A tyrosine in a loop, just past a short helical stretch, is the only aromatic residue of this site on a bacterial mRNA interferase. The binder is a 74-residue helical minibinder. All structures and binding effects described here are computational predictions, with no experimental measurement behind them.

Target sequence: MHIKRGHLYIVDFNPRVRTKPGKLRPALVVQSNLVNEAGYPSTIVIPTTSKLIDDPGILRYRLPKGTGALDCDSDLLLGQLIAVANESFSKELGALPESAIEEIERRIKTILSL

Starting binder sequence: SKKSKELEKLEKKYKKKARELIKNGASYKEIVTFLQKFRKKAKDIYAGSNVTPKDKQAMKSALLRLIMFIMKLQ

Folding the sequences together gives this model.
């Protein structure tokens, strides 16, 4: 599987629990493509949730149903950058619009004081 | 360890090569190929042995340092 920045993928966030089902969620890849294409064995992602809240503030970015082939309205959890093993990736969903990527990047810079 | 020192020597060699690569105007694709070659050679240092979690971390860190070094040259 070719892992690309700005695309959503189905990722298993609970791979260490072999006797239980994994926790599969869409996640956005934010790691540099130079790192991805070099074959680095882990990838930095932002997970989504379909458990929406009122008044999400800067820490959530709304992805409407159909964005990146999402099957329901979701929020990116911008405060939850996480490195996952590449083996945890199972399926590519699709790319986010460039305008969404630009806004997500601006918010991440603010959250990280960059 | 002996393999850790080999990895360190490989990283230093590739940083020198990276300076030349960037100075000569390497394309994005050439930089990717260069990094993939480093990753393969790093894995070859540990071939035929039990690769520990510490060894895996050393290889990851070496690759990331080389990538960051190249990014700073640009």
């Amino acid at each position: 599987m070719h892992i690309k920045r700005g695309h959503l993928y189905i990722v298993d966030f609970n791979p260490r629990v072999r006797t239980k089902p994994g926790k599969l969620r869409p996640a956005l890849v934010v790691q540099s493509n130079l790192v991805n294409e070099a074959g680095y064995p882990s990838t930095i992602v932002i997970p989504t949730t379909s458990k929406l809240i009122d008044d999400p503030g800067i820490l959530r970015y709304r992805l409407p149903k159909g964005t990146g082939a999402l099957d329901c309205d979701s929020d990116l959890l911008l405060g939850q950058l996480i490195a996952v093993a590449n083996e945890s990736f199972s399926k590519e969903l699709g790319a986010l619009p460039e305008s969404a990527i630009e806004e997500i990047e601006r918010r991440i810079k603010t959250i990280l004081s960059l | 360890s002996k393999k850790s020192k080999e990895l360190e020597k490989l990283e230093k060699k590739y940083k020198k090569k990276a300076r030349e690569l960037i100075k000569n105007g390497a394309s994005y694709k050439e930089i990717v190929t260069f990094l993939q070659k480093f990753r393969k050679k790093a894995k070859d240092i540990y071939a035929g042995s039990n690769v520990t979690p510490k060894d895996k971390q050393a290889m990851k860190s070496a690759l990331l340092r080389l990538i960051m070094f190249i990014m700073k040259l640009q």

The target's helix presents Leu34, Val35, Glu37 and Ala38, and the loop continues through Gly39, Tyr40 and Pro41. The binder meets them with its second and third helices. Each mutant is made from, and compared with, the parent, meaning the best design so far.

The first mutation, L64Y, replaces a helix 3 leucine that only grazes the target's Tyr40. It is predicted to impair binding. No reliable bound arrangement emerges, possibly because a rigid aromatic ring does not fit beside the target's own.

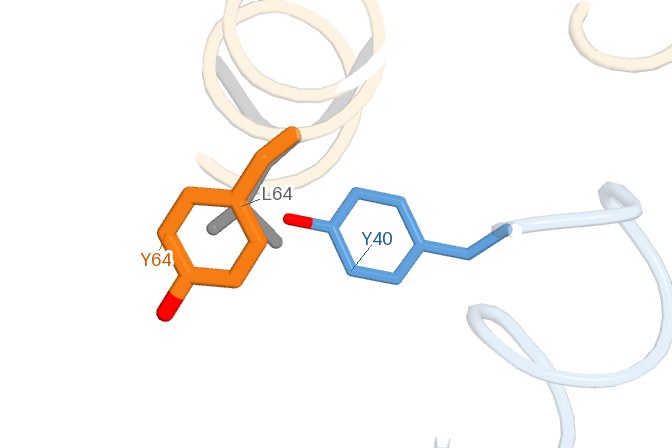
L64Y near the target's Tyr40, with the old side chain in gray, the new one in orange and target residues in blue. Here and below, any dashes link polar atoms that lie close in one sampled model; the text counts only contacts that most of the models share.

M59Q and K60S come together on helix 3, where Met59 has no consistent target contact and Lys60 rests against the target's Tyr40 and Pro41. The pair is predicted to improve binding and becomes the parent. Gln59 stays off the target, Ser60 keeps lysine's partners, and the binder's Leu63 now reaches the target's Ala38. A shorter residue at 60 may let the helix settle closer, although this mutant cannot separate the two mutations.

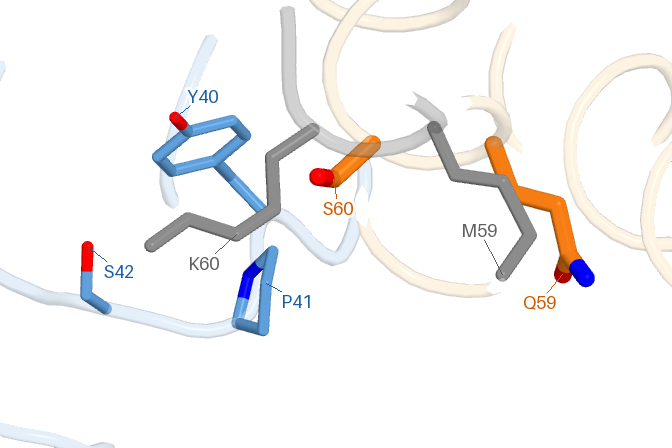
K60S and M59Q with the target's Tyr40, Pro41 and Ser42.

On helix 2, V32I and L35N alter a valine lying against the target's Glu37 and a leucine covering its Leu34 and Ala38. This mutant is predicted to diminish binding sharply, and its placement is uncertain. A polar amide would suit that nonpolar patch poorly, but the larger isoleucine could also contribute.

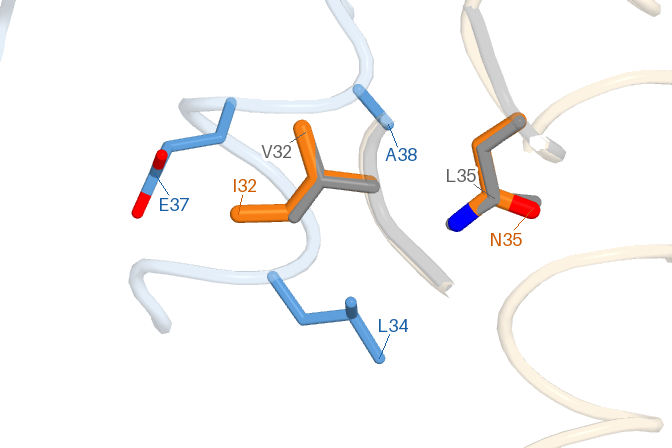
V32I and L35N, superimposed on the parent's pose, with the target's Leu34, Glu37 and Ala38.

S60K returns lysine to the position where serine contacts the target's Tyr40 and Pro41. The reversal is predicted to impair binding severely, leaving no dependable pose. Because Gln59 is still present, this points to serine as the useful part of the earlier pair.

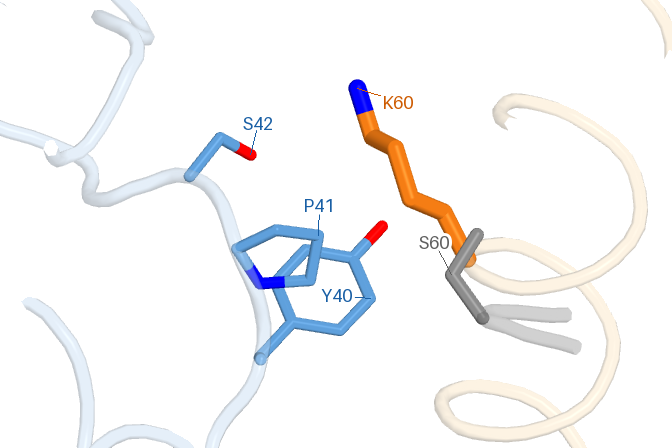
S60K with the target's Tyr40, Pro41 and Ser42.

Q36A removes a helix 2 amide that hydrogen-bonds to the backbone of the target's Glu37. It is predicted to diminish binding greatly. The binder has no well-defined position, suggesting that this bond, which alanine's side chain cannot make, helps to locate helix 2.

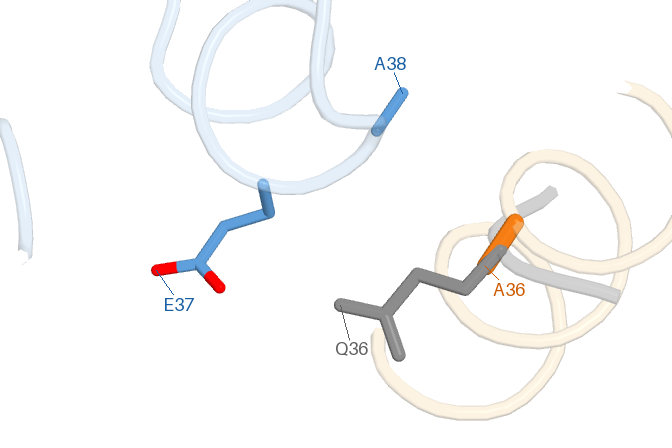
Q36A with the target's Glu37 and Ala38.

The next mutant combines Q36A with M71F, changing both that hydrogen-bonding glutamine and a helix 3 methionine that touches the target's Leu34. It is predicted to impair binding heavily and yields no trustworthy complex. Q36A does this alone, so phenylalanine offers no rescue, but its own effect is unknown.

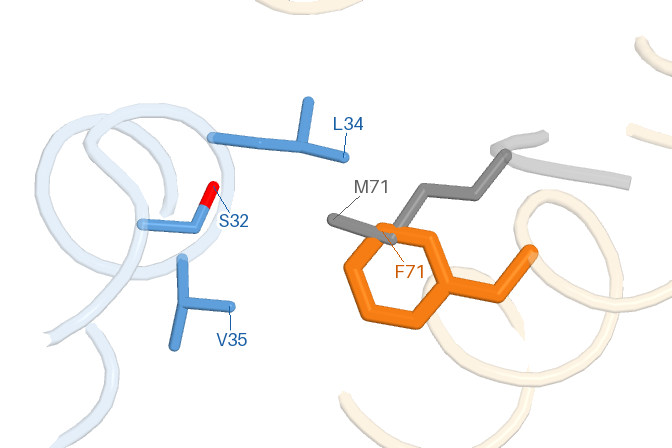
M71F with the target's Ser32, Leu34 and Val35.

M71W changes only the methionine next to the target's Leu34. The substitution is predicted to diminish binding substantially. No convincing pose is found, perhaps because the broad indole cannot adapt to a space that a flexible chain fits.

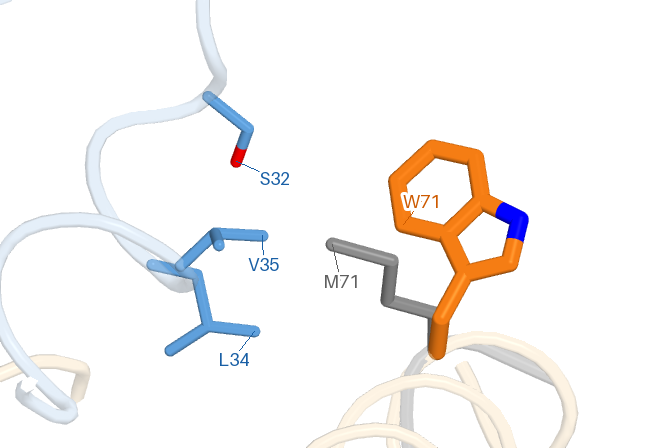
M71W, overlaid on the parent's pose, with the target's Ser32, Leu34 and Val35.

L64M revisits Leu64, which in the current parent lies against the target's Tyr40. It is predicted to boost binding and is carried forward. Met64 retains Tyr40 and adds the target's Val35. Its long, unbranched chain probably bridges the two without the rigid bulk of tyrosine.

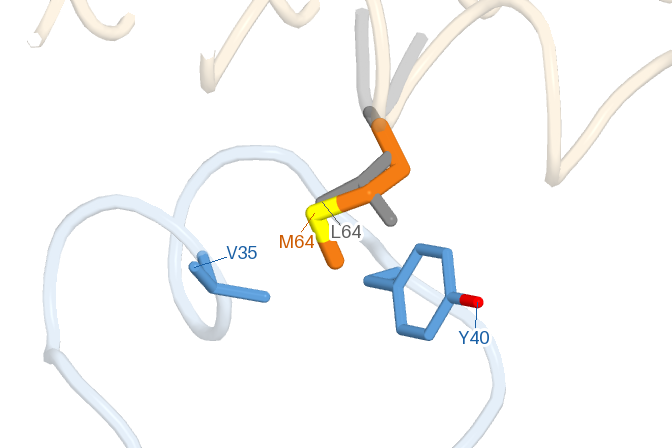
L64M with the target's Val35 and Tyr40.

S60M puts methionine in place of the serine facing the target's Tyr40 and Pro41. This is predicted to impair binding strongly. Met60 touches the same residues, so the contacts do not explain the loss, though the lysine result also suggests limited room.

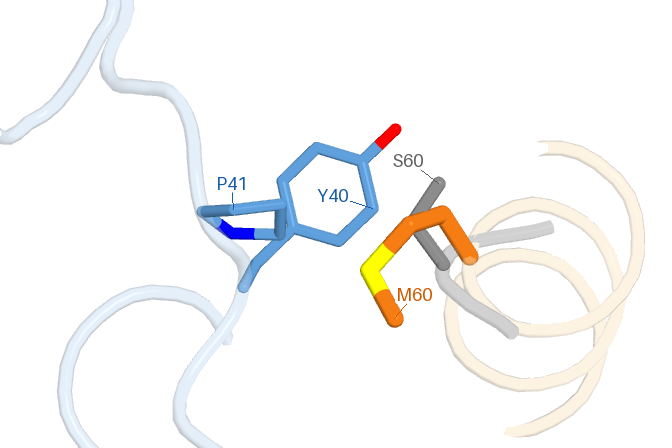
S60M with the target's Tyr40 and Pro41.

R39N shortens a helix 2 arginine that leans on the target's Gly39 and hydrogen-bonds to its backbone. The mutant is predicted to improve binding and takes over as parent. Asn39 gives up the packing but keeps the hydrogen bond. A short, neutral amide may make that bond with less flexibility to lose and no charge to bury.

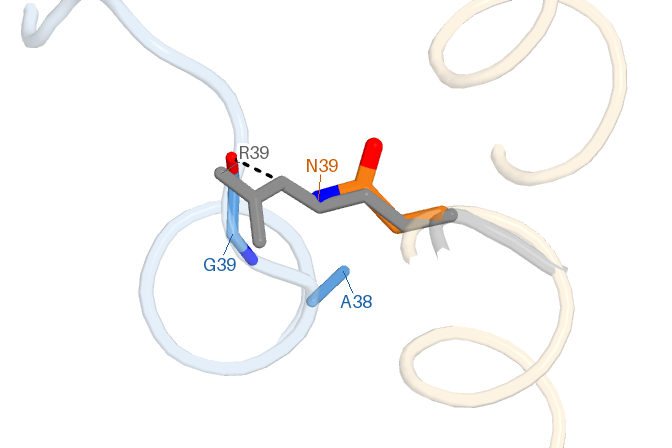
R39N with the target's Ala38 and Gly39.

N39D turns the amide bonded to the target's Gly39 backbone into a carboxylate. The change is predicted to diminish binding markedly. Asp39 loses the bond and only brushes the target's Ala38 and Gly39. Arginine and asparagine can donate hydrogen bonds and charged aspartate cannot, so the position probably needs a donor.

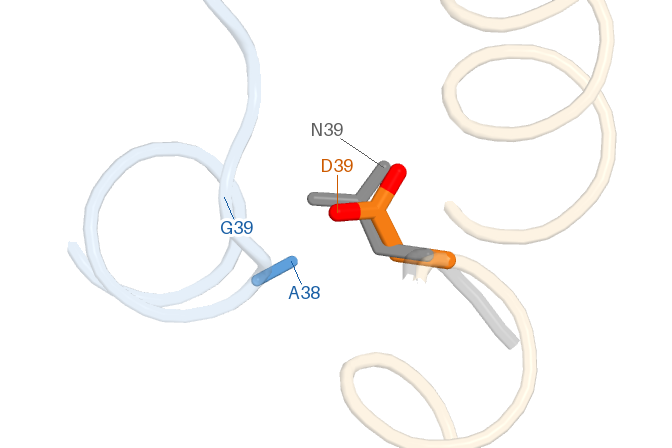
N39D with the target's Ala38 and Gly39.

S60I introduces a branched side chain where serine meets the target's Tyr40 and Pro41. It is predicted to impair binding greatly. Ile60 keeps both partners, but the binder loses its Asn39 hydrogen bond, its Leu63 contact with the target's Ala38 and its Met64 contact with the target's Val35. The extra bulk appears to prop the interface open.

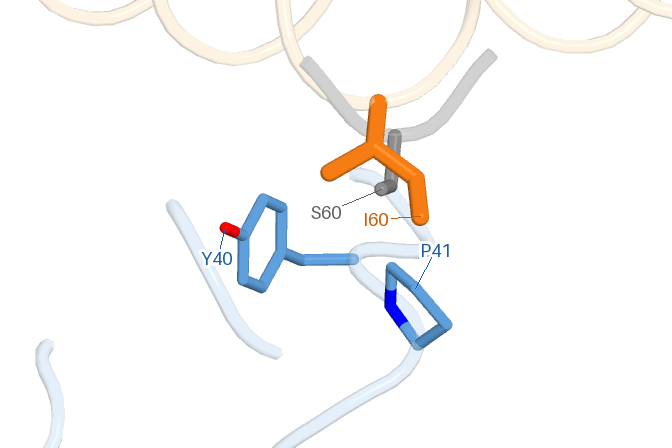
S60I with the target's Tyr40 and Pro41.

Y28W and L35F enlarge two helix 2 residues. Tyr28 lies along the target's Leu34 and Glu37, hydrogen-bonding to the backbone of the former and to the latter, while Leu35 covers the target's Leu34 and Ala38. Together they are predicted to diminish binding severely, with no reliable pose. Loss of the tyrosine hydroxyl, crowding by either ring, or both could be responsible.

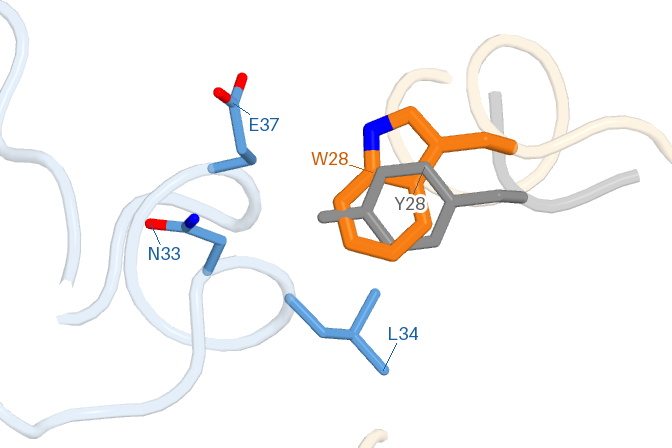
Y28W with the target's Asn33, Leu34 and Glu37.

V32F places a ring where valine contacts the target's Glu37. This mutation is predicted to impair binding sharply. The binder cannot be placed with confidence, plausibly because phenylalanine crowds the glutamate and the binder's neighbouring hydrogen bonds.

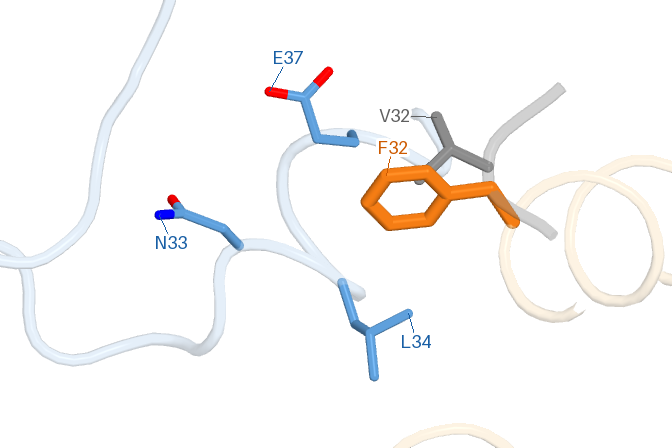
V32F with the target's Asn33, Leu34 and Glu37.

L63M replaces the helix 3 leucine that sits against the target's Ala38 and Tyr40. It is predicted to diminish binding. Met63 keeps both and adds the target's Gly39, but the binder's Asn39 loses its hydrogen bond and its Ile67 leaves the target's Ala38. The longer chain may intrude where Asn39 needs to approach.

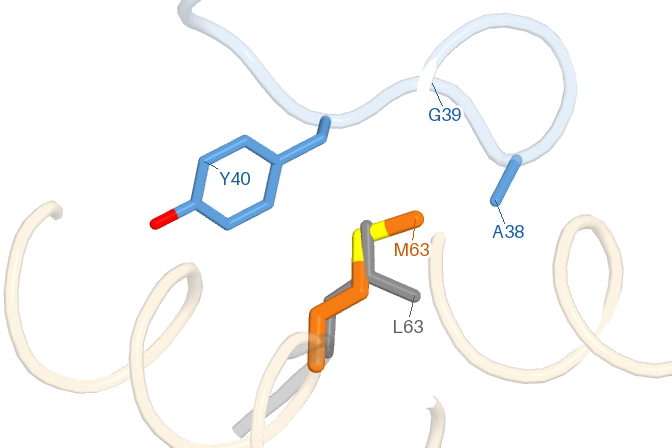
L63M with the target's Ala38, Gly39 and Tyr40.

Q36E gives a negative charge to the glutamine that bonds to the target's Glu37 backbone and touches its Ala38. The mutant is predicted to impair binding heavily. Glu36 makes only glancing contact with either. As with alanine, the likely cause is a missing donor, here perhaps compounded by repulsion from Glu37.

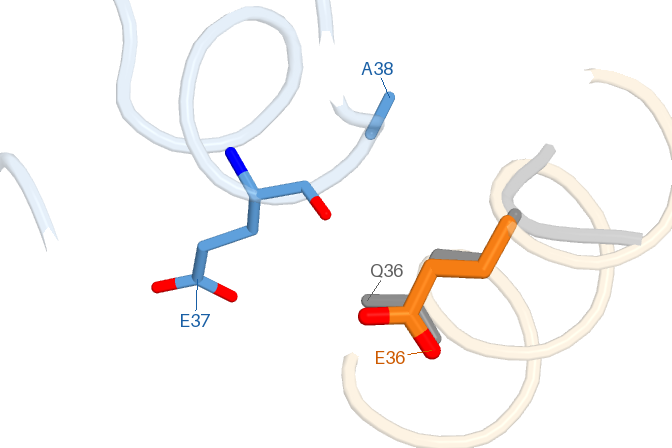
Q36E with the target's Glu37 and Ala38.

L63D and M64Y change a leucine against the target's Ala38 and Tyr40 and a methionine spanning its Val35 and Tyr40. The combination is predicted to diminish binding substantially, and no credible complex results. Either could be at fault, since aspartate brings charge to a nonpolar surface and tyrosine at 64 was unfavorable earlier.

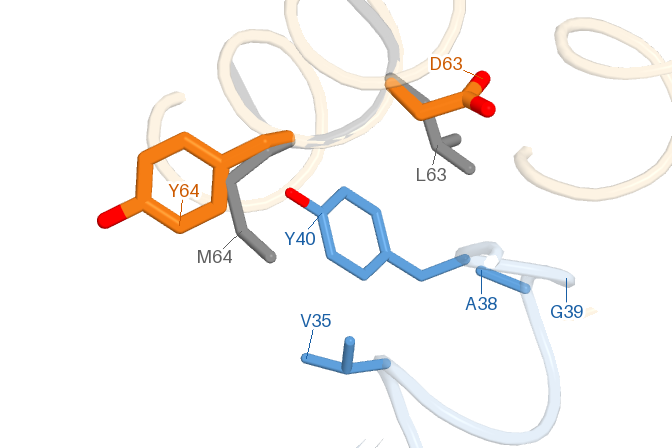
L63D and M64Y, placed on the parent's pose, with the target's Val35, Ala38, Gly39 and Tyr40.

S60A and I67A trim the serine at the target's Tyr40 and Pro41 and a helix 3 isoleucine on its Val35 and Ala38. The pair is predicted to impair binding. Ala60 keeps serine's contacts, whereas Ala67 only skims the target's Leu34 and Val35. The binder's Ile31 gains contact with that leucine, and its Asn39 loses the hydrogen bond. Reduced packing at 67 is a plausible cause, but neither mutation is isolated.

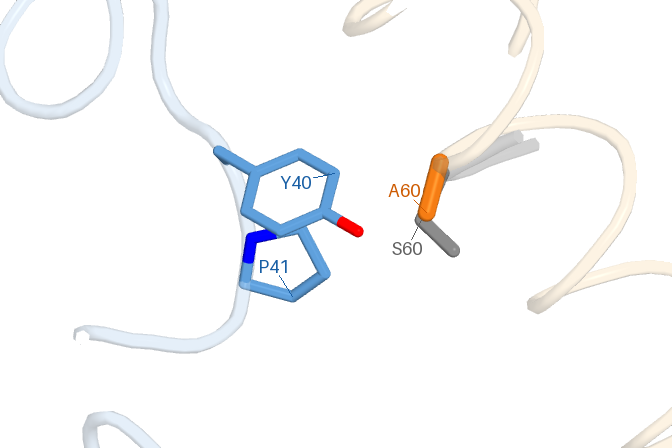
S60A with the target's Tyr40 and Pro41.

I31V shortens a helix 2 isoleucine in marginal contact with the target's Leu34. It is predicted to leave binding essentially unchanged, and the parent is kept. Val31 is equally peripheral, so the missing methyl group probably contributes little.

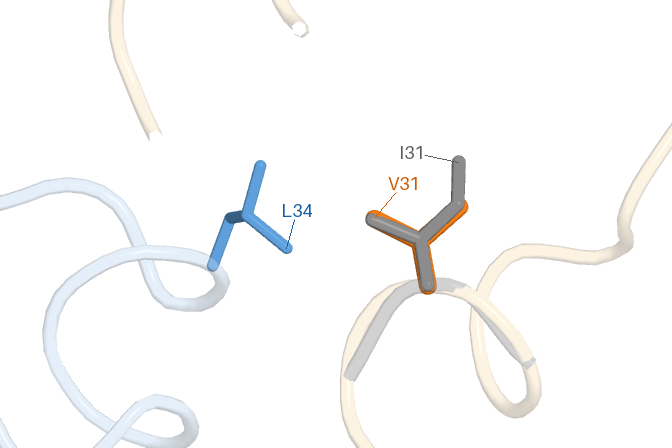
I31V with the target's Leu34.

The best design overall carries R39N, M59Q, K60S and L64M. It is predicted to bind far better than the starting design, and its interface is modelled with confidence.

Final binder sequence: SKKSKELEKLEKKYKKKARELIKNGASYKEIVTFLQKFNKKAKDIYAGSNVTPKDKQAQSSALMRLIMFIMKLQ

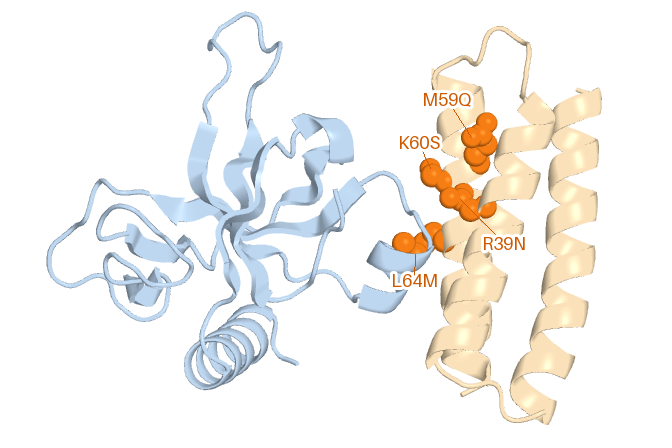
The final complex, with the target in pale blue, the binder in pale orange and side chains that differ from the start as orange spheres.

For this target, the predictions favor hydrogen-bond donors along the backbone of its helix end and loop. Binder helix 2 supplies Tyr28 for the target's Leu34, Gln36 for its Glu37 and Asn39 for its Gly39. Neutral amides do best among the residues tried at 36 and 39, and carboxylates should be avoided at both.

Around these bonds, the predictions favor medium-sized aliphatic side chains. The binder's Val32 meets the target's Glu37, while its Leu35, Ile67 and Met71 cover the patch formed by the target's Leu34, Val35 and Ala38, although the needs of 35 and 67 are inferred from double mutants. The target's Tyr40 is best served by leucine at binder position 63, a methionine at 64 that also reaches the target's Val35, and a small serine at 60. The substitutions to avoid are long or branched residues at 60, methionine at 63, and aromatic rings at 32, 64 and, judging from tryptophan, 71.